Researcher: An arginine on a loop of the iron transporter FeoC sits among acidic side chains from this nanobody.

The target sequence is MIISELKEYIQQHQGVSRDELARHFALSEDGVEAMLGIWIRKGKLSQTIELDKRRNIRKIRYHWNEPDQIPLTIIQ

The starting nanobody is QVQLQESGGGLVQAGGSLRLSCTTSGLTSSTDDISWFRQAPGEEREFVGAIELSDGSTDYADSVKGRFTISRDNAKNTFYLQMNSLKTEDTAVYYCAAEEDDPDDDIIRVAYWGQGTQVTVSS

Predicted structure:
Amino acid sequence: MIISELKEYIQQHQGVSRDELARHFALSEDGVEAMLGIWIRKGKLSQTIELDKRRNIRKIRYHWNEPDQIPLTIIQ
Amino acid sequence: QVQLQESGGGLVQAGGSLRLSCTTSGLTSSTDDISWFRQAPGEEREFVGAIELSDGSTDYADSVKGRFTISRDNAKNTFYLQMNSLKTEDTAVYYCAAEEDDPDDDIIRVAYWGQGTQVTVSS
């Protein structure tokens, strides 16, 4: 249920940050990352990390990788 | 498409050494550095070090300077992290990454990561 809503939100808001997802769904950022992990491992979701020039992590953003298709799990 | 795969992790005693590998494919002209990050349980990923692809210059986090060395094997598109004088606080999952540095802003973007390799340093 919540995982489907995360997926739909990311698909509608490409580049959405982990902290925005956490705020929107009332989750911790660790909770967001844990829920999205399977899609990252399967290559369906990409994670972009934005660093400052000292290479401190400033933002983590998500992009859905299937530019023209519904994810395979929905098609079945 | 850029792909990175880490290997070489394992269990090692404090004071020991370990060499990690990052095998890359599909690197583009927009890639400026290959870098290493690590993540301990319950923590954010932290920068370890980087090698600039254009000139081979390296940069390291203060916590690893003098102990870790990044190098590149030109024949194999493989990058190495040589870790010496390992400490228990070096225990983490280690990731390699392809960095894109835009000179027009102060943001380094990492869109491509490996799956990570576990390093465990026992006392």
């Amino acid at each position: 249920m919540i995982i489907s809503e995360l997926k739909e939100y990311i698909q509608q808001h490409q580049g959405v940050s982990r902290d925005e997802l956490a705020r929107h769904f009332a989750l911790s950022e660790d909770g967001v990352e844990a829920m999205l992990g399977i899609w990252i491992r399967k290559g369906k979701l990409s994670q972009t990390i934005e660093l400052d020039k000292r290479r401190n992590i400033r933002k983590i953003r998500y992009h859905w990788n299937e530019p023209d298709q519904i994810p395979l799990t929905i098609i079945q | 498409q850029v792909q990175l795969q880490e290997s070489g992790g394992g269990l090692v005693q404090a004071g020991g050494s370990l060499r990690l590998s990052c095998t890359t494919s599909g690197l583009t002209s927009s890639t400026d550095d290959i870098s290493w990050f690590r993540q301990a349980p319950g923590e954010e990923r932290e920068f370890v070090g980087a090698i600039e692809l254009s000139d081979g210059s390296t940069d390291y986090a203060d916590s690893v300077k003098g102990r870790f060395t990044i190098s590149r094997d030109n024949a194999k598109n493989t990058f190495y992290l040589q870790m010496n004088s390992l400490k228990t606080e070096d225990t983490a999952v280690y990731y390699c990454a392809a960095e894109e540095d835009d000179p027009d802003d102060d943001i380094i973007r990492v869109a491509y990561w490996g799956q990570g390799t576990q390093v465990t340093v026992s006392s």

How do they meet?

Modeller: Every structure and outcome here is computed, and none has been confirmed by experiment. Numbering runs sequentially along each chain, without an antibody scheme. That arginine, target Arg55, forms salt bridges with binder Asp33, Asp59 and Glu99. The binder's CDR3 loop lies along a target strand, with backbone hydrogen bonds from Ile108 to target Leu51 and from Val110 to target Ile49. All substitutions are in the binder, and each trial is built on and compared with the running best.

Researcher: Does Asp106Gly, in CDR3, improve binding?

Modeller: No, it is predicted to be roughly neutral. Asp106 rests against target Lys53, while glycine only grazes Lys53 and Leu51. That side chain seems to contribute little, and the starting design stays.

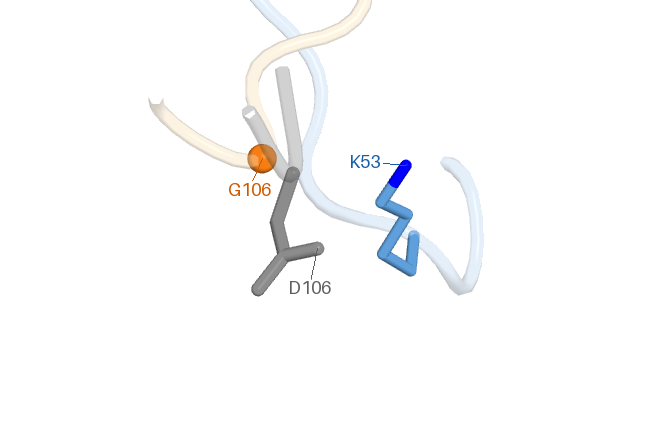
Asp106Gly beside target Lys53, with the old side chain gray, the new one orange and target residues blue. Throughout, dashed lines are the polar contacts of just the one model drawn; the text goes by what most predictions agree on, which may be fewer bonds.

Researcher: Would Glu52Arg, in CDR2, be worth keeping?

Modeller: Not especially; predicted binding barely changes. Glu52 has no consistent target contact. Arginine brings a positive charge near target Arg55, apparently at little cost, but it isn't adopted.

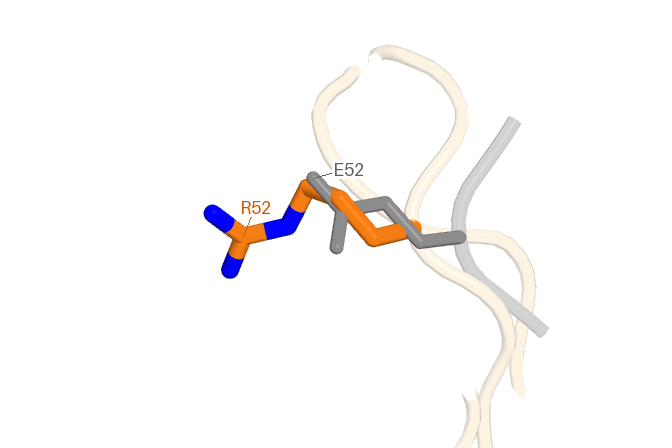
Glu52Arg, with no target residue close enough to be drawn.

Researcher: Would I regret ordering Ile107Asp, in CDR3?

Modeller: Probably; predicted binding gets worse. Ile107 lies against target Glu50, and the variant cannot be placed reliably. Trading a nonpolar contact for an acid beside another acid is a plausible cause.

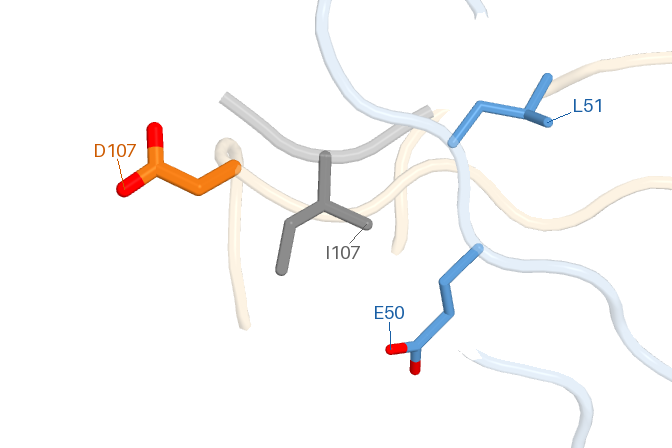
Ile107Asp overlaid on the earlier pose, near target Glu50 and Leu51.

Researcher: Is Asp33Trp/Val110Thr deleterious to binding?

Modeller: Yes, severely, in the prediction. Tryptophan in CDR1 removes the charge that pairs with target Arg55, and threonine adds a polar group where the backbone bonds to target Ile49. With no dependable modelled arrangement, neither can be singled out.

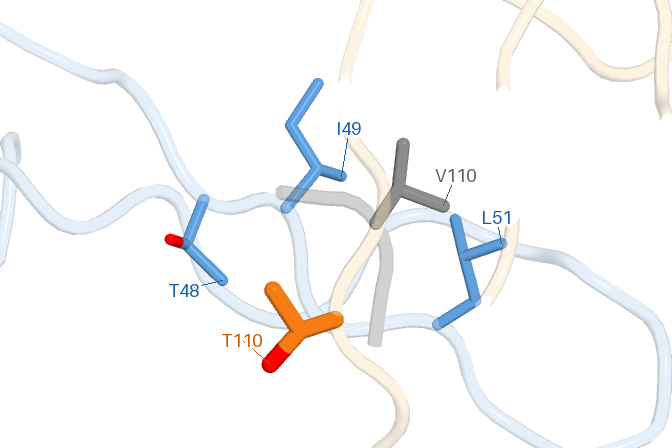
Val110Thr overlaid on the earlier pose, near target Thr48, Ile49 and Leu51.

Researcher: Does Ile108Leu weaken binding?

Modeller: Yes, it is predicted to. Besides its backbone bond, Ile108 nestles against target Leu51 and Arg55. With leucine, the binder's placement becomes uncertain. The two are equally large and both nonpolar, so the position of the branch may matter.

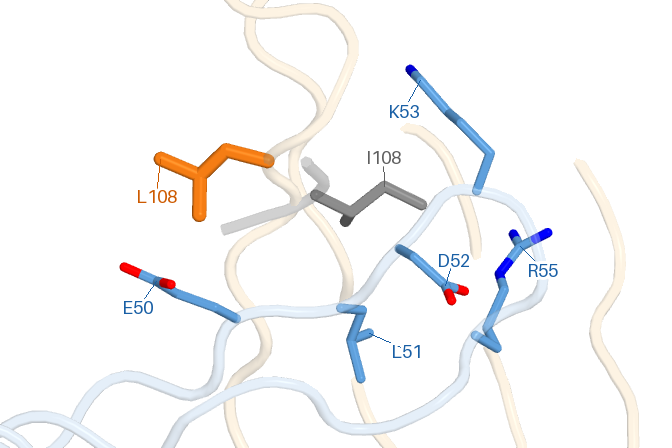
Ile108Leu near target Glu50, Leu51, Asp52, Lys53 and Arg55.

Researcher: Does the Asp33Tyr/Ala111Lys variant represent an improvement?

Modeller: Yes, a predicted improvement, and it becomes the running best. In CDR3, Ala111 only skims target Gln47 and Thr48, whereas the longer lysine settles against Thr48. Tyr33 merely brushes target Arg55, giving up the salt bridge. Binder Asp59 loses its bridge too, and Glu99 its close packing there. Those contacts seem dispensable, though neither substitution can be credited alone.

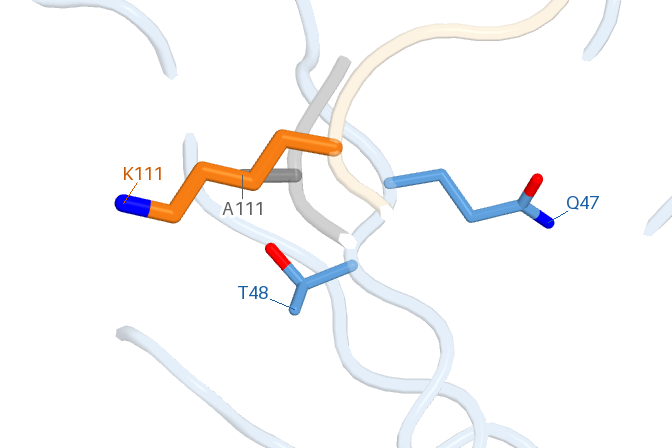
Ala111Lys near target Gln47 and Thr48.

Researcher: Does Ile107Lys/Arg109Leu, both in CDR3, improve binding?

Modeller: No, it makes predicted binding worse. Lys107 keeps the contact with target Glu50 and adds a salt bridge. Leu109 leans on Glu50, where arginine lay against target Thr48, and binder Val110 gains contact with target Leu51. These gains don't explain the decline, but they show that a new salt bridge guarantees nothing.

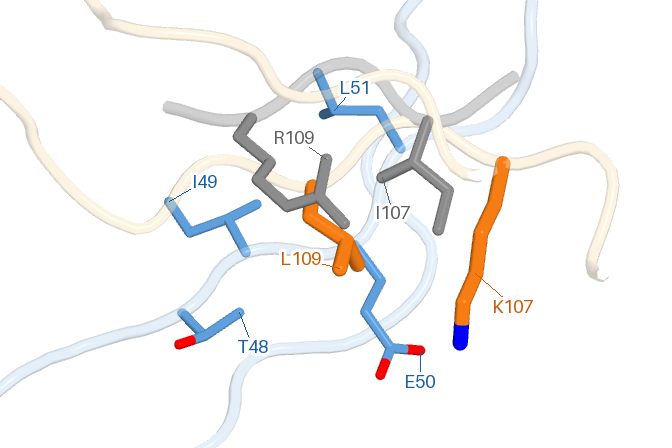
Ile107Lys/Arg109Leu near target Thr48, Ile49, Glu50 and Leu51.

Researcher: Would Asp101Asn/Ile108Arg be worth keeping?

Modeller: No, modelled binding declines. Neutral Asn101, in CDR3, loses aspartate's salt bridge to target Lys53. Arg108 retains the backbone bond and packing with target Leu51, but brings its charge near target Arg55. Binder Tyr33 and Glu99 gain contacts while Asp106 and Lys111 lose theirs. Either change in charge could be responsible.

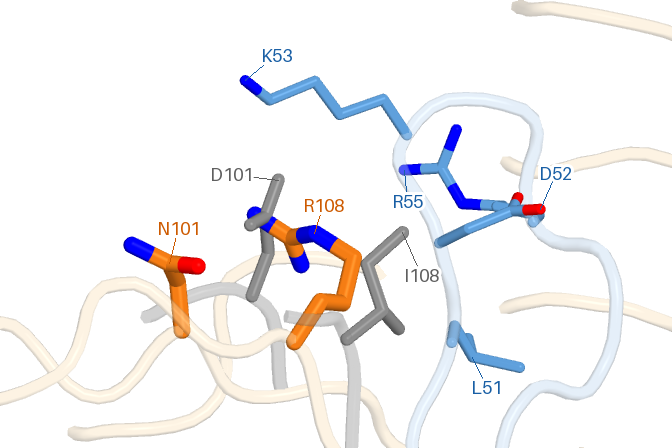
Asp101Asn/Ile108Arg near target Leu51, Asp52, Lys53 and Arg55.

Researcher: Would I regret ordering Ile108Met?

Modeller: Probably; predicted binding gets much worse. The backbone bond survives, but methionine lies against target Lys53 and Arg55 and no longer packs with Leu51. Binder Lys111 also leaves target Thr48. A flexible, unbranched chain seems a poor match for the space isoleucine fills.

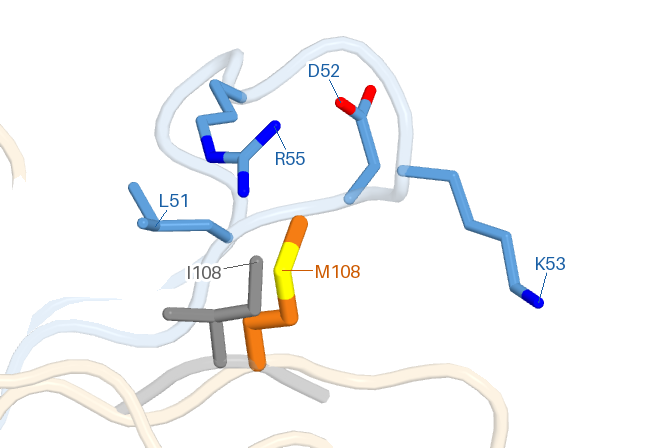
Ile108Met near target Leu51, Asp52, Lys53 and Arg55.

Researcher: Is Asp106Gly deleterious now that Tyr33 and Lys111 are present?

Modeller: No, it is computed to be about neutral again. Contact with target Lys53 fades to a light touch on Lys53 and Leu51. The position appears tolerant in both backgrounds, and Asp106 stays.

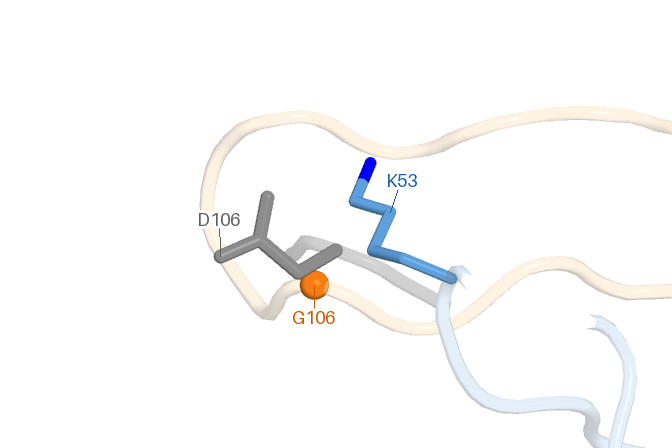
Asp106Gly beside target Lys53.

Researcher: Does Ala50Glu/Lys111Asn weaken binding?

Modeller: Yes, greatly, according to the prediction. In CDR2, binder Ala50 hardly reaches target Arg55, while glutamate forms a salt bridge with it. Asn111 swaps packing against target Thr48 for a hydrogen bond, and binder Glu99 and Val110 gain contacts. None of this accounts for the drop, although shedding water from polar groups can cost more than their new bonds repay.

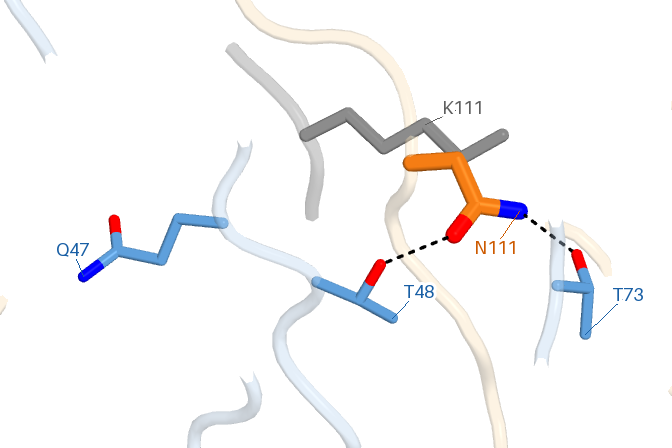
Lys111Asn near target Gln47, Thr48 and Thr73.

Researcher: Does Val110Pro represent an improvement?

Modeller: No, a large predicted regression. Val110 bonds through its backbone to target Ile49, and the proline variant has no trustworthy placement. Proline lacks an amide hydrogen and restricts the backbone, so it probably disrupts the strand pairing.

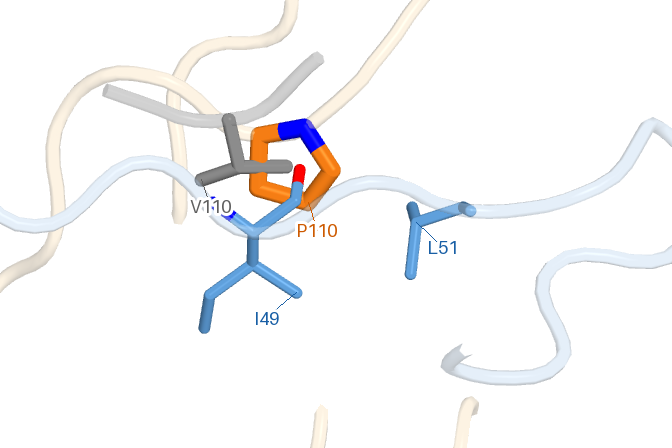
Val110Pro overlaid on the earlier pose, near target Ile49 and Leu51.

Researcher: Does Arg109Thr/Val110Ile improve binding?

Modeller: No, predicted binding is worse. The shorter Thr109 only skims target Thr48 and Ile49, where arginine rested on Thr48, and binder Lys111 loses Thr48 too. Ile110 keeps the backbone bond and reaches target Leu51. Lost packing or added bulk could each be the cause.

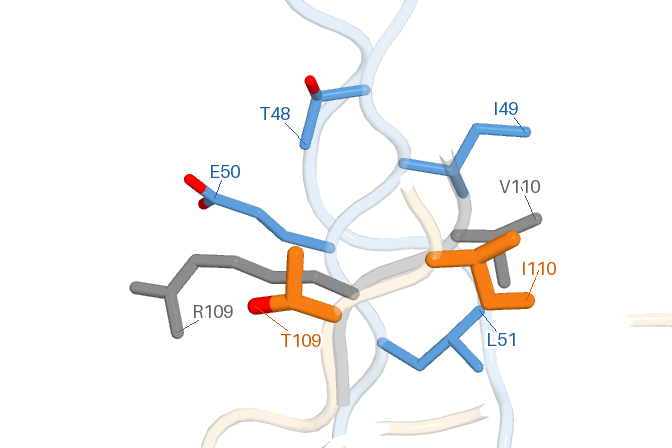
Arg109Thr/Val110Ile near target Thr48, Ile49, Glu50 and Leu51.

Researcher: Would Val110Ala be worth keeping?

Modeller: Yes, predicted binding improves greatly, making this the running best. Alanine preserves the backbone bond to target Ile49. In the binder's framework, Arg45 now meets Ile49, and Trp113 hydrogen bonds to the backbone of target Gln47, although Lys111 leaves target Thr48. The smaller side chain probably lets the framework settle closer.

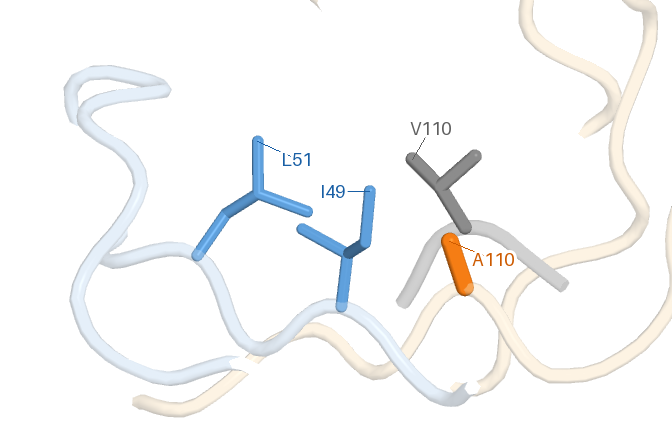
Val110Ala near target Ile49 and Leu51.

Researcher: Would I regret ordering Ile108Thr?

Modeller: Probably; predicted binding gets far worse. Ile108 now contacts target Leu51, Lys53 and Arg55, and with threonine the complex cannot be modelled convincingly. Threonine branches like isoleucine but is smaller and polar, so branching alone seems insufficient.

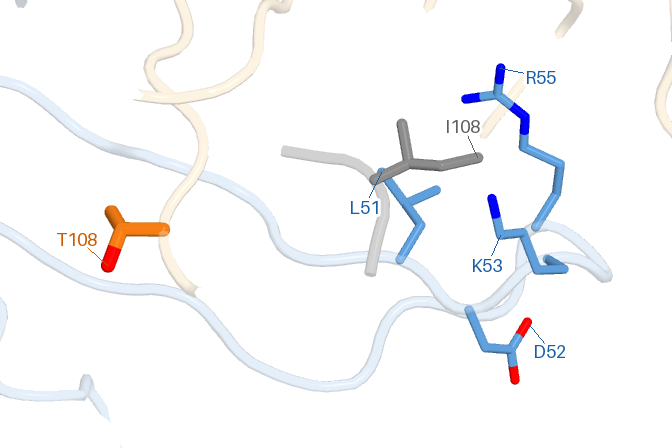
Ile108Thr overlaid on the earlier pose, near target Leu51, Asp52, Lys53 and Arg55.

Researcher: Is Ile107Ala deleterious?

Modeller: Yes, in the prediction. Alanine gives up the contact with target Glu50 and only grazes target Leu51 and Arg58. Binder Arg109 comes to lie against Glu50, but apparently doesn't replace isoleucine's nonpolar bulk.

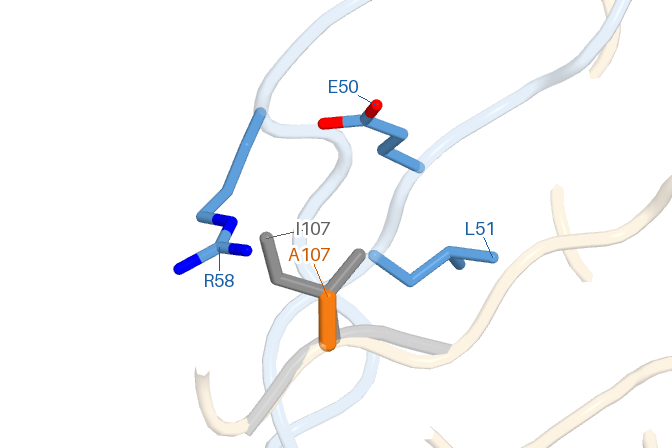
Ile107Ala near target Glu50, Leu51 and Arg58.

Researcher: Does Asp101Gln/Ala110Tyr weaken binding?

Modeller: Yes, predicted binding falls sharply, and no reliable arrangement emerges. Glutamine removes the charge paired with target Lys53, while tyrosine puts a large ring at the backbone bond to target Ile49. Crowding would fit the benefit of alanine there, but the two effects aren't separated.

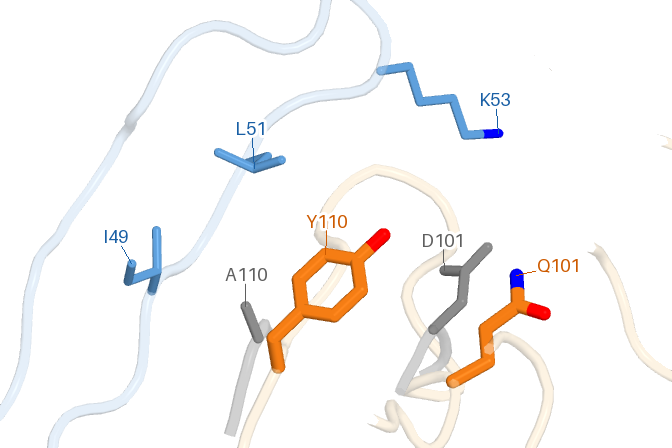
Asp101Gln/Ala110Tyr near target Ile49, Leu51 and Lys53.

Researcher: Does Ala50Asn/Asp101Glu represent an improvement?

Modeller: No, a large predicted regression. Asn50 touches target Arg55 as lightly as alanine does, and Glu101 keeps the salt bridge to target Lys53. Binder Glu44 even moves away from the like charge of target Asp30. The contacts leave this result unexplained.

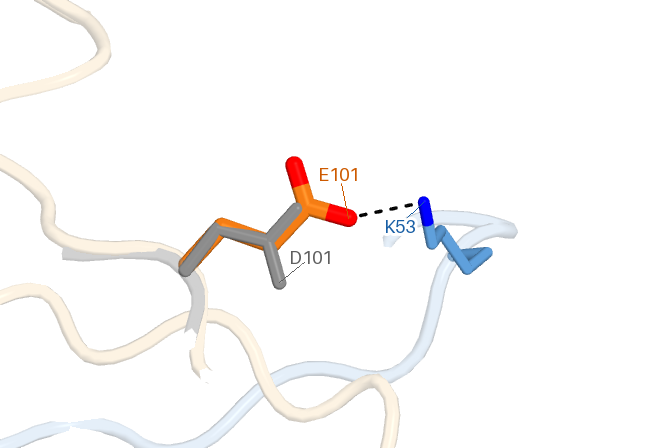
Asp101Glu beside target Lys53.

Researcher: Which design is best overall?

Modeller: The one carrying Asp33Tyr/Val110Ala/Ala111Lys, which has a confidently modelled interface and is predicted to bind far better than the start.

Its sequence is QVQLQESGGGLVQAGGSLRLSCTTSGLTSSTDYISWFRQAPGEEREFVGAIELSDGSTDYADSVKGRFTISRDNAKNTFYLQMNSLKTEDTAVYYCAAEEDDPDDDIIRAKYWGQGTQVTVSS

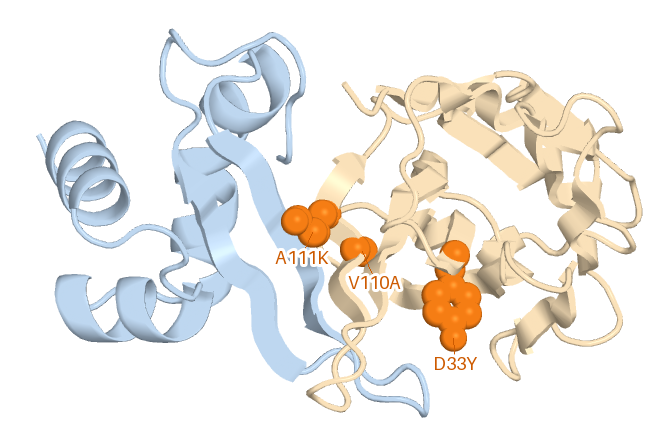
The final complex, with the target pale blue, the binder pale orange and side chains that differ from the start as orange spheres.

Researcher: What does this target want from a binder?

Modeller: The predictions favor a CDR3 whose backbone pairs with target Ile49 and Leu51, with closely fitted side chains along it. They favor isoleucine at binder position 108, against target Leu51, Lys53 and Arg55; isoleucine at 107, over target Glu50; and a small alanine at 110. Around these, framework Phe37 meets target Leu51, Phe47 meets target Arg55, and Arg45 and Trp113 meet target Ile49.

The best design also pairs binder Glu99 with target Arg55, Asp101 with target Lys53, Arg109 with target Glu50, and Glu44 with target Arg18, though no trial isolates these salt bridges. Tyr33 and Lys111 are favored as a pair. Changes to binder Ala50, Asp101 and Arg109 occur only in paired substitutions that fare worse, so keeping them is the cautious choice, while Glu52 and Asp106 look tolerant.

The predictions argue against proline at 110, and less directly against bulk there. They also disfavor shrinking or charging Ile107, replacing Ile108 even with a similar residue, and counting on an extra salt bridge to make up for a poorer fit.